Student: The target is a DUF35 domain-containing protein from Burkholderiaceae: MDLDITQCTQCGLGLFPARYFCPRCGSNNWTRRAVESGTVMESTVVRHRAGERDAPPLYLATVRMNEGPMVVARLNAPVTDGAAVRLQVDANHCVVADAL

The starting design is a 94-residue minibinder: GIARYNVGAKYDEKTGIVTIKIFDLDKGDEEILLFLYDLNTDEVTFLKNKYSKLSKRDKKLVLFAIELAKIMIQEEGKLKDNEWEYYYLEMKAN

A model of the two together, with the target as the first chain:
């Protein structure tokens, strides 16, 4: 349930999701660390095509972590840009964010 | 301002490849992005554009479209094998 990122031990690049080779320096040496929170940078609202009126909208946002990569998260409810959010990974391995 | 996009996604279950195309609804439905996303490797292959030439906004659209596709595939198979599905996506304009 914690969001774990990988961080290249050679160049310091943090990533999510993990990759075998660091895209910046080519190393395959990584550490892992948990990230609990971040800041919403930009958000979006996704709707199905017009014939899907009964489906609730899907909210997505880019979230900046302290000392980590930017990730895209699903919001359980809309939040203001700049808001602090708690980050988790759900059972489907999707990143989920909730307002603090 | 609100920027509006139509995102089409088609999932090939055999290969794990998602084809994604994005139209800018505020620019006469211009197709602005066409790329492949590999669910198994997280690799992106652009068919129409080069990543290095994308604006910051377009790079964020790519990230949003990928995450949308992943959610739809994993949540009850809403992307049926080799069928196009289209989504309306709104972003705040800066």
């Amino acid at each position: 349930m914690d969001l774990d990122i990988t961080q290249c031990t050679q160049c310091g690049l943090g990533l999510f999701p993990a990759r075998y080779f660091c895209p910046r320096c080519g190393s395959n040496n990584w550490t892992r660390r948990a990230v609990e929170s971040g800041t919403v940078m930009e958000s979006t609202v996704v709707r199905h095509r017009a014939g899907e009126r009964d489906a609730p909208p899907l909210y997505l946002a880019t979230v900046r972590m302290n000392e980590g990569p930017m990730v895209v998260a699903r919001l359980n409810a809309p939040v203001t840009d700049g808001a602090a959010v708690r980050l988790q990974v759900d059972a489907n391995h999707c990143v989920v964010a909730d307002a603090l | 301002g609100i920027a509006r996009y139509n995102v089409g996604a088609k999932y090939d279950e055999k290969t794990g490849i998602v084809t994604i195309k994005i139209f800018d609804l505020d620019k006469g439905d211009e197709e602005i992005l066409l790329f492949l996303y590999d669910l198994n490797t997280d690799e992106v292959t652009f068919l129409k554009n080069k990543y290095s030439k994308l604006s910051k906004r377009d790079k964020k659209l790519v990230l949003f479209a990928i995450e949308l596709a992943k959610i739809m595939i994993q949540e009850e198979g809403k992307l049926k094998d080799n069928e196009w599905e289209y989504y309306y996506l709104e972003m705040k304009a800066n």

Where do they meet?

Tutor: Mostly on the target's strands. The binder's fifth strand pairs with the backbone of target Val45 and Arg47, while its helix lies across target Val46, Leu58, Leu60 and Val72, flanked by salt bridges to target Glu42 and Arg74. All structures and outcomes here are computed, not measured.

Student: The first step is Glu76Asp. Does it retain, exceed or fall short of the starting design's binding?

Tutor: It is predicted to exceed it, so Asp76 stays. This helix residue keeps its charge, becomes shorter, and has no lasting target contact in either form. Elsewhere, binder Glu85 gains a hydrogen bond to target His48 and binder Met91 meets target Glu42 and Thr44, though binder Glu90 loses its bond to Thr44. Any benefit seems indirect.

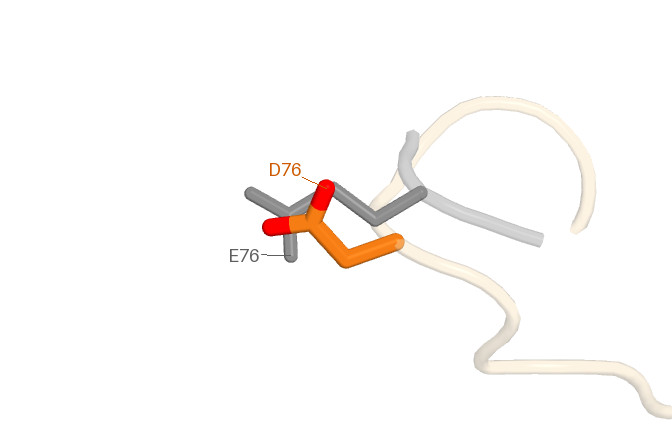
Glu76Asp, with the old side chain gray and the new one orange; target residues, blue in close-ups, are too distant to appear here. Each close-up shows one of several predicted models, with close polar atoms joined by dashes; some don't hold up in repeat predictions, and the text doesn't count them.

Student: How does Tyr87Pro alter recognition of the target?

Tutor: Predicted recognition worsens sharply. On the binder's pairing strand, tyrosine rests against target Val46, Arg47 and His48, which proline only grazes. The backbone hydrogen bond from binder Tyr86 to target Arg49 also disappears. Losing the aromatic ring probably hurts, and proline suits strands poorly.

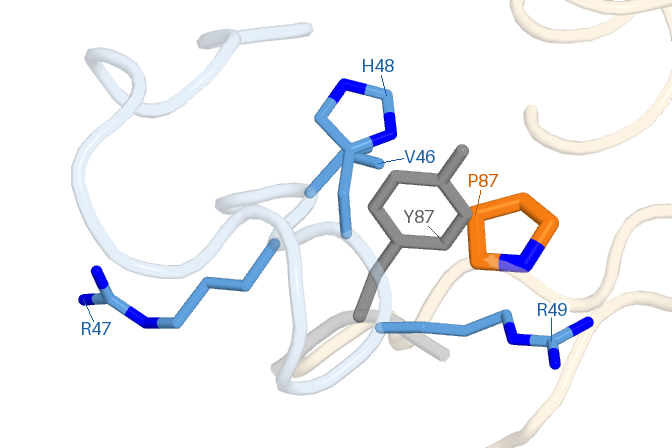
Tyr87Pro beside target Val46, Arg47, His48 and Arg49.

Student: Does Leu89Val strengthen the binder's hold?

Tutor: No, modelled binding gets much weaker. From the same strand, leucine reaches target Thr44 and Val46, but valine reaches only Val46. Valine generally favors strands, yet it appears too short here.

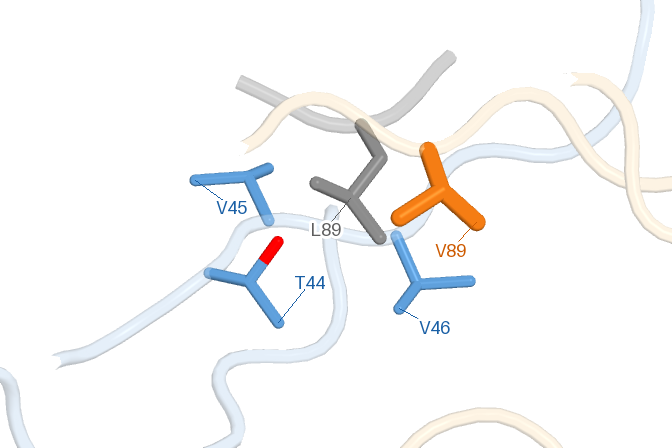
Leu89Val with target Thr44, Val45 and Val46.

Student: How does Tyr88Ile compare with the best design so far?

Tutor: It exceeds it in predicted binding and is carried forward. Both residues bond to the backbone of target Arg47 and lean against target Arg49, so the contacts don't explain the gain. Isoleucine's preference for strands may help.

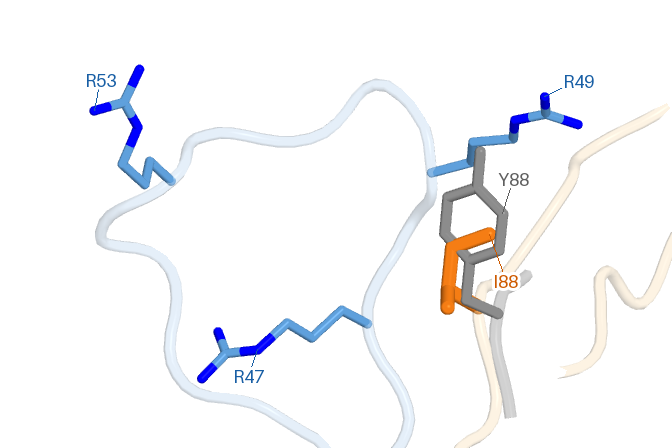
Tyr88Ile near target Arg47, Arg49 and Arg53.

Student: What does Asn94Glu do to recognition?

Tutor: Computed recognition is about the same, and Asn94 remains. Neither residue, at the binder's tail, holds a contact with the target, so the added charge seems to find no steady partner.

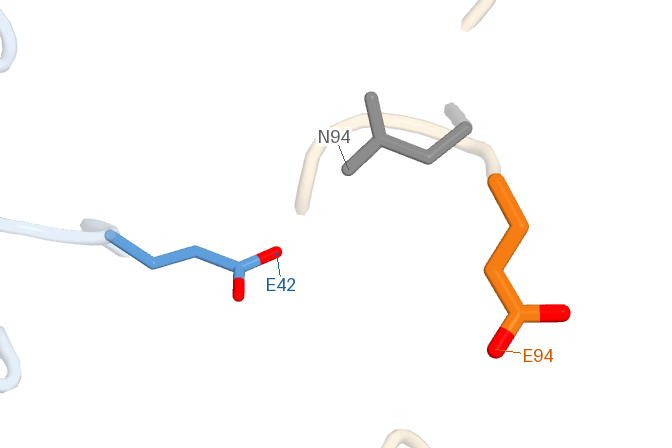
Asn94Glu with target Glu42.

Student: Does Leu68Ala tighten the grip?

Tutor: No, binding is expected to weaken. This helix position still touches target Val46, but alanine offers less hydrophobic surface to bury. Hydrogen bonds from the binder's strand to target His48 and Arg49 also vanish, suggesting that leucine helps seat the wider interface.

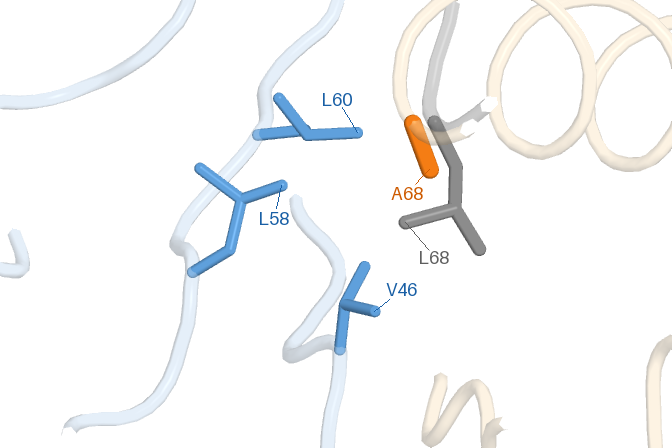
Leu68Ala facing target Val46, Leu58 and Leu60.

Student: Does Glu90His match, beat or trail the best design so far?

Tutor: It trails far behind in predicted binding. This strand position keeps its backbone pairing with target Val45 and even adds hydrogen bonds to target Thr44 and Val45. However, binder Tyr87 parts from target Arg47, and binder Met91 from Thr44. Extra hydrogen bonds need not improve a design.

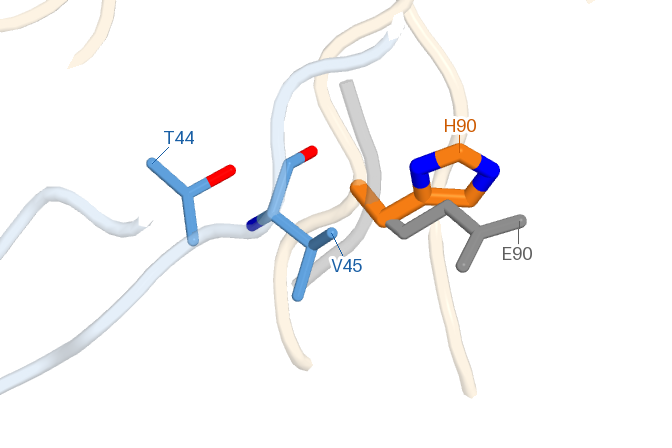
Glu90His alongside target Thr44 and Val45.

Student: How does recognition respond to Tyr87Glu?

Tutor: It becomes far worse in the prediction. Glutamate hydrogen-bonds to target His48 but gives up the ring's fit against target Val46, Arg47 and His48, and the binder shifts position. Together with proline, this suggests that the site needs tyrosine's broad surface.

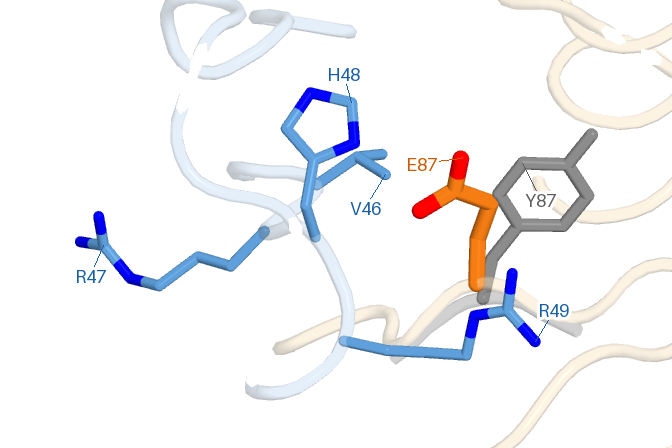
Tyr87Glu by target Val46, Arg47, His48 and Arg49, with the old binder laid onto the new pose.

Student: Does Phe64Ile make the binder hold more firmly?

Tutor: No, predicted binding is much weaker. From the helix, phenylalanine spreads over target Thr44, Leu60, Ala61, Thr62 and Val72, whereas isoleucine meets only Val72. Being hydrophobic is apparently not enough without the ring's reach and flat shape.

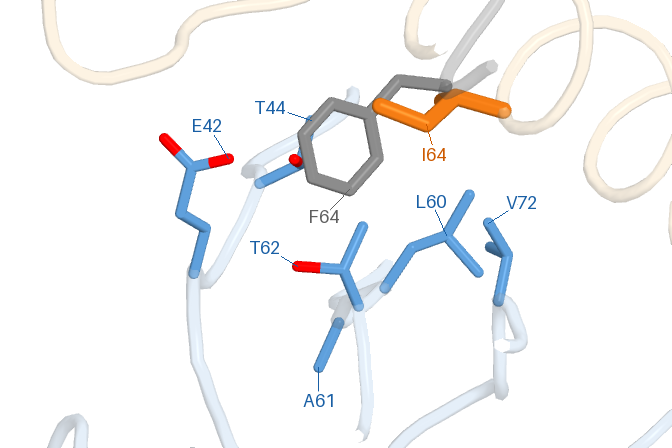
Phe64Ile among target Glu42, Thr44, Leu60, Ala61, Thr62 and Val72.

Student: Where does Gln74Leu stand against the best design so far?

Tutor: Its computed binding falls short. This helix position keeps its contact with target Asn92 and adds target Cys94, while binder Met91 leaves target Thr44. Polar glutamine may suit the neighboring asparagine better, but the contacts give no clear cause.

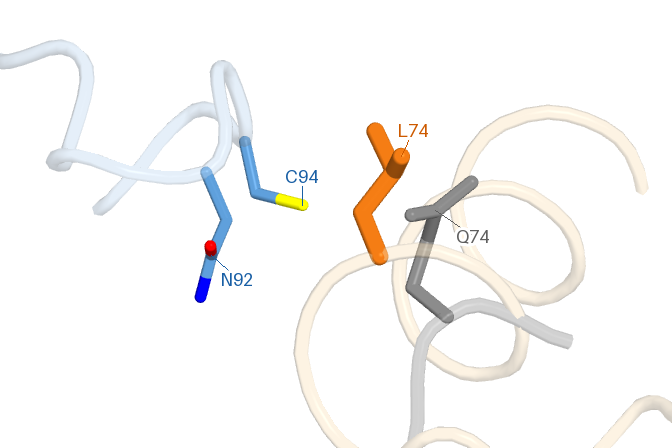
Gln74Leu next to target Asn92 and Cys94.

Student: How does Leu89Tyr affect recognition?

Tutor: Modelled recognition worsens greatly. Like valine, tyrosine keeps target Val46 but loses target Thr44. Since smaller and larger replacements both fare badly, leucine's particular shape probably matters.

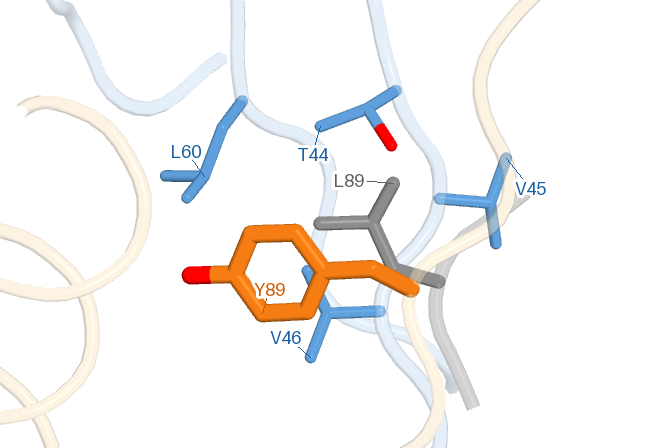
Leu89Tyr with target Thr44, Val45, Val46 and Leu60.

Student: Does Phe64Ala strengthen binding?

Tutor: No, it is predicted to weaken greatly. Alanine, like isoleucine, retains only target Val72 from the patch the ring covers. New hydrogen bonds from the helix to the backbone of target His93 and Val95 evidently cannot compensate.

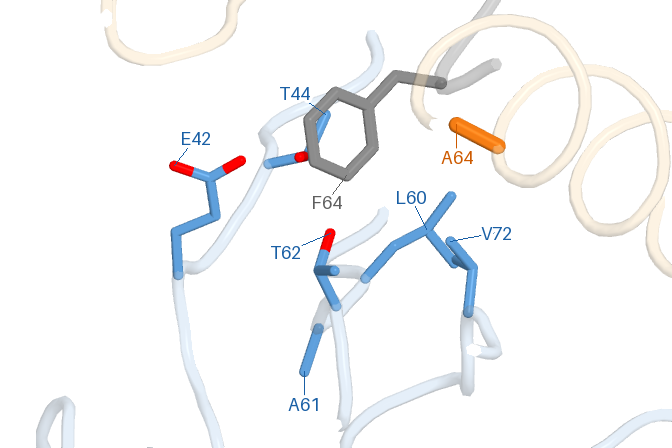
Phe64Ala among target Glu42, Thr44, Leu60, Ala61, Thr62 and Val72.

Student: Does Tyr86Phe retain, exceed or fall short of the best design so far?

Tutor: It falls short in predicted binding. Either ring on this strand lies against target Arg49, with the backbone bond to that residue intact. Only the hydroxyl is removed, and the contacts don't reveal why it matters.

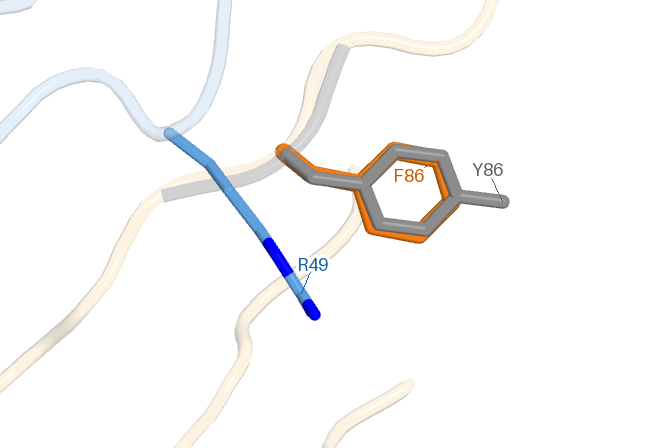
Tyr86Phe beside target Arg49.

Student: How does Glu90Asn change recognition?

Tutor: Computed recognition is far worse. Asparagine preserves the pairing with target Val45 and adds a backbone hydrogen bond to target Thr44, but binder Met91 again loses touch with Thr44. Like histidine, it removes a negative charge.

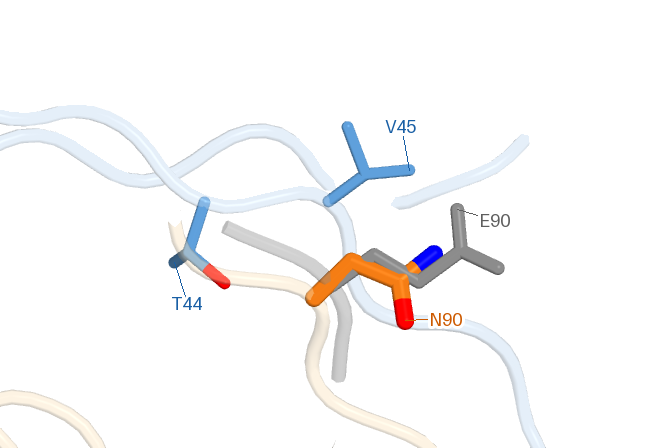
Glu90Asn with target Thr44 and Val45.

Student: Does Glu90Ile give a stronger hold?

Tutor: No, the expected hold is much weaker. The backbone bonds match asparagine's, and the losses at binder Tyr87 and Met91 match those with histidine. All three mutations may forfeit attraction to target Arg47. That is tentative: Glu90 forms a salt bridge with it in the starting design, but not steadily in the best design so far.

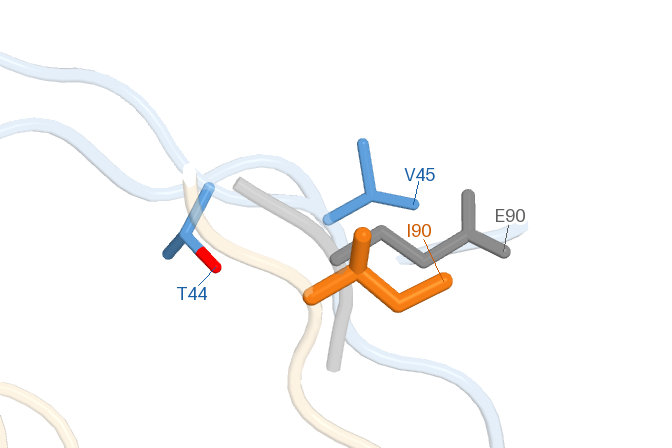
Glu90Ile alongside target Thr44 and Val45.

Student: How does Lys60Leu measure up to the best design so far?

Tutor: It exceeds it in predicted binding and is kept. This helix position gives up its salt bridge to target Glu42 but still rests against that residue. Binder Phe64 now also reaches target Glu42 and Ser43, and binder Glu90 regains its backbone bond to target Thr44. Closer packing plausibly outweighs the lost charge pair.

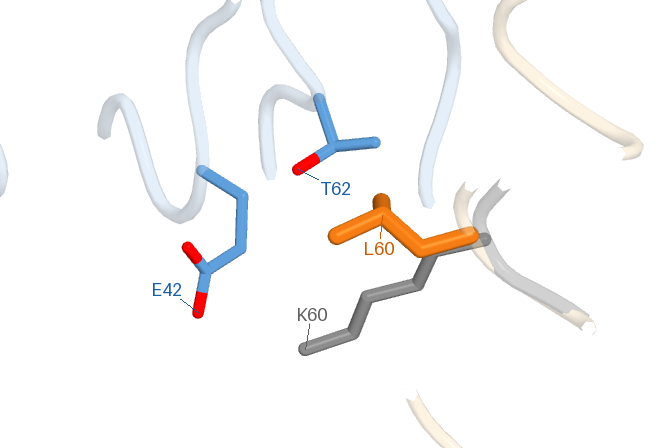
Lys60Leu near target Glu42 and Thr62.

Student: Which design is best overall?

Tutor: The one carrying Lys60Leu/Glu76Asp/Tyr88Ile, predicted to bind far better than the start: GIARYNVGAKYDEKTGIVTIKIFDLDKGDEEILLFLYDLNTDEVTFLKNKYSKLSKRDKLLVLFAIELAKIMIQEDGKLKDNEWEYYILEMKAN

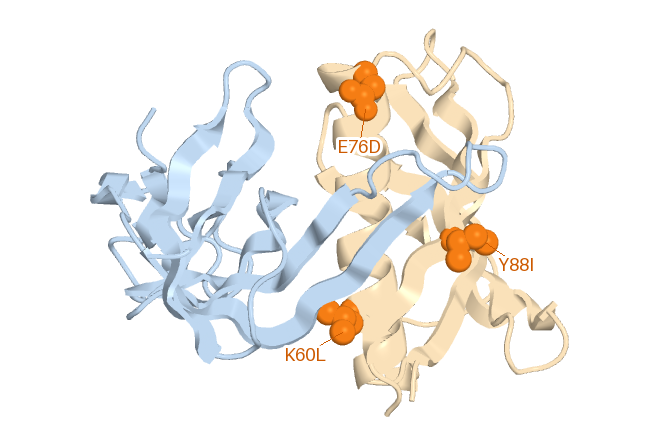
The final complex, with the target pale blue, the binder pale orange and the Lys60Leu/Glu76Asp/Tyr88Ile side chains as orange spheres.

Student: What does this target want from a binder?

Tutor: The predictions favor a strand paired with target Val45, Arg47 and Arg49, beside a helix covering the neighboring hydrophobic surface. On the binder, they depend most on broad aromatic rings at Phe64 and Tyr87, leucine's shape at 89 and acidic Glu90. They also prefer bulky Leu68, polar Gln74 and hydroxyl-bearing Tyr86, and they reward nonpolar Leu60, branched Ile88 and, away from the contact surface, the shorter Asp76.

They argue against shrinking the rings at 64 and 87, putting proline or glutamate at 87, resizing Leu89 or removing the charge at 90, even when the replacement makes new hydrogen bonds.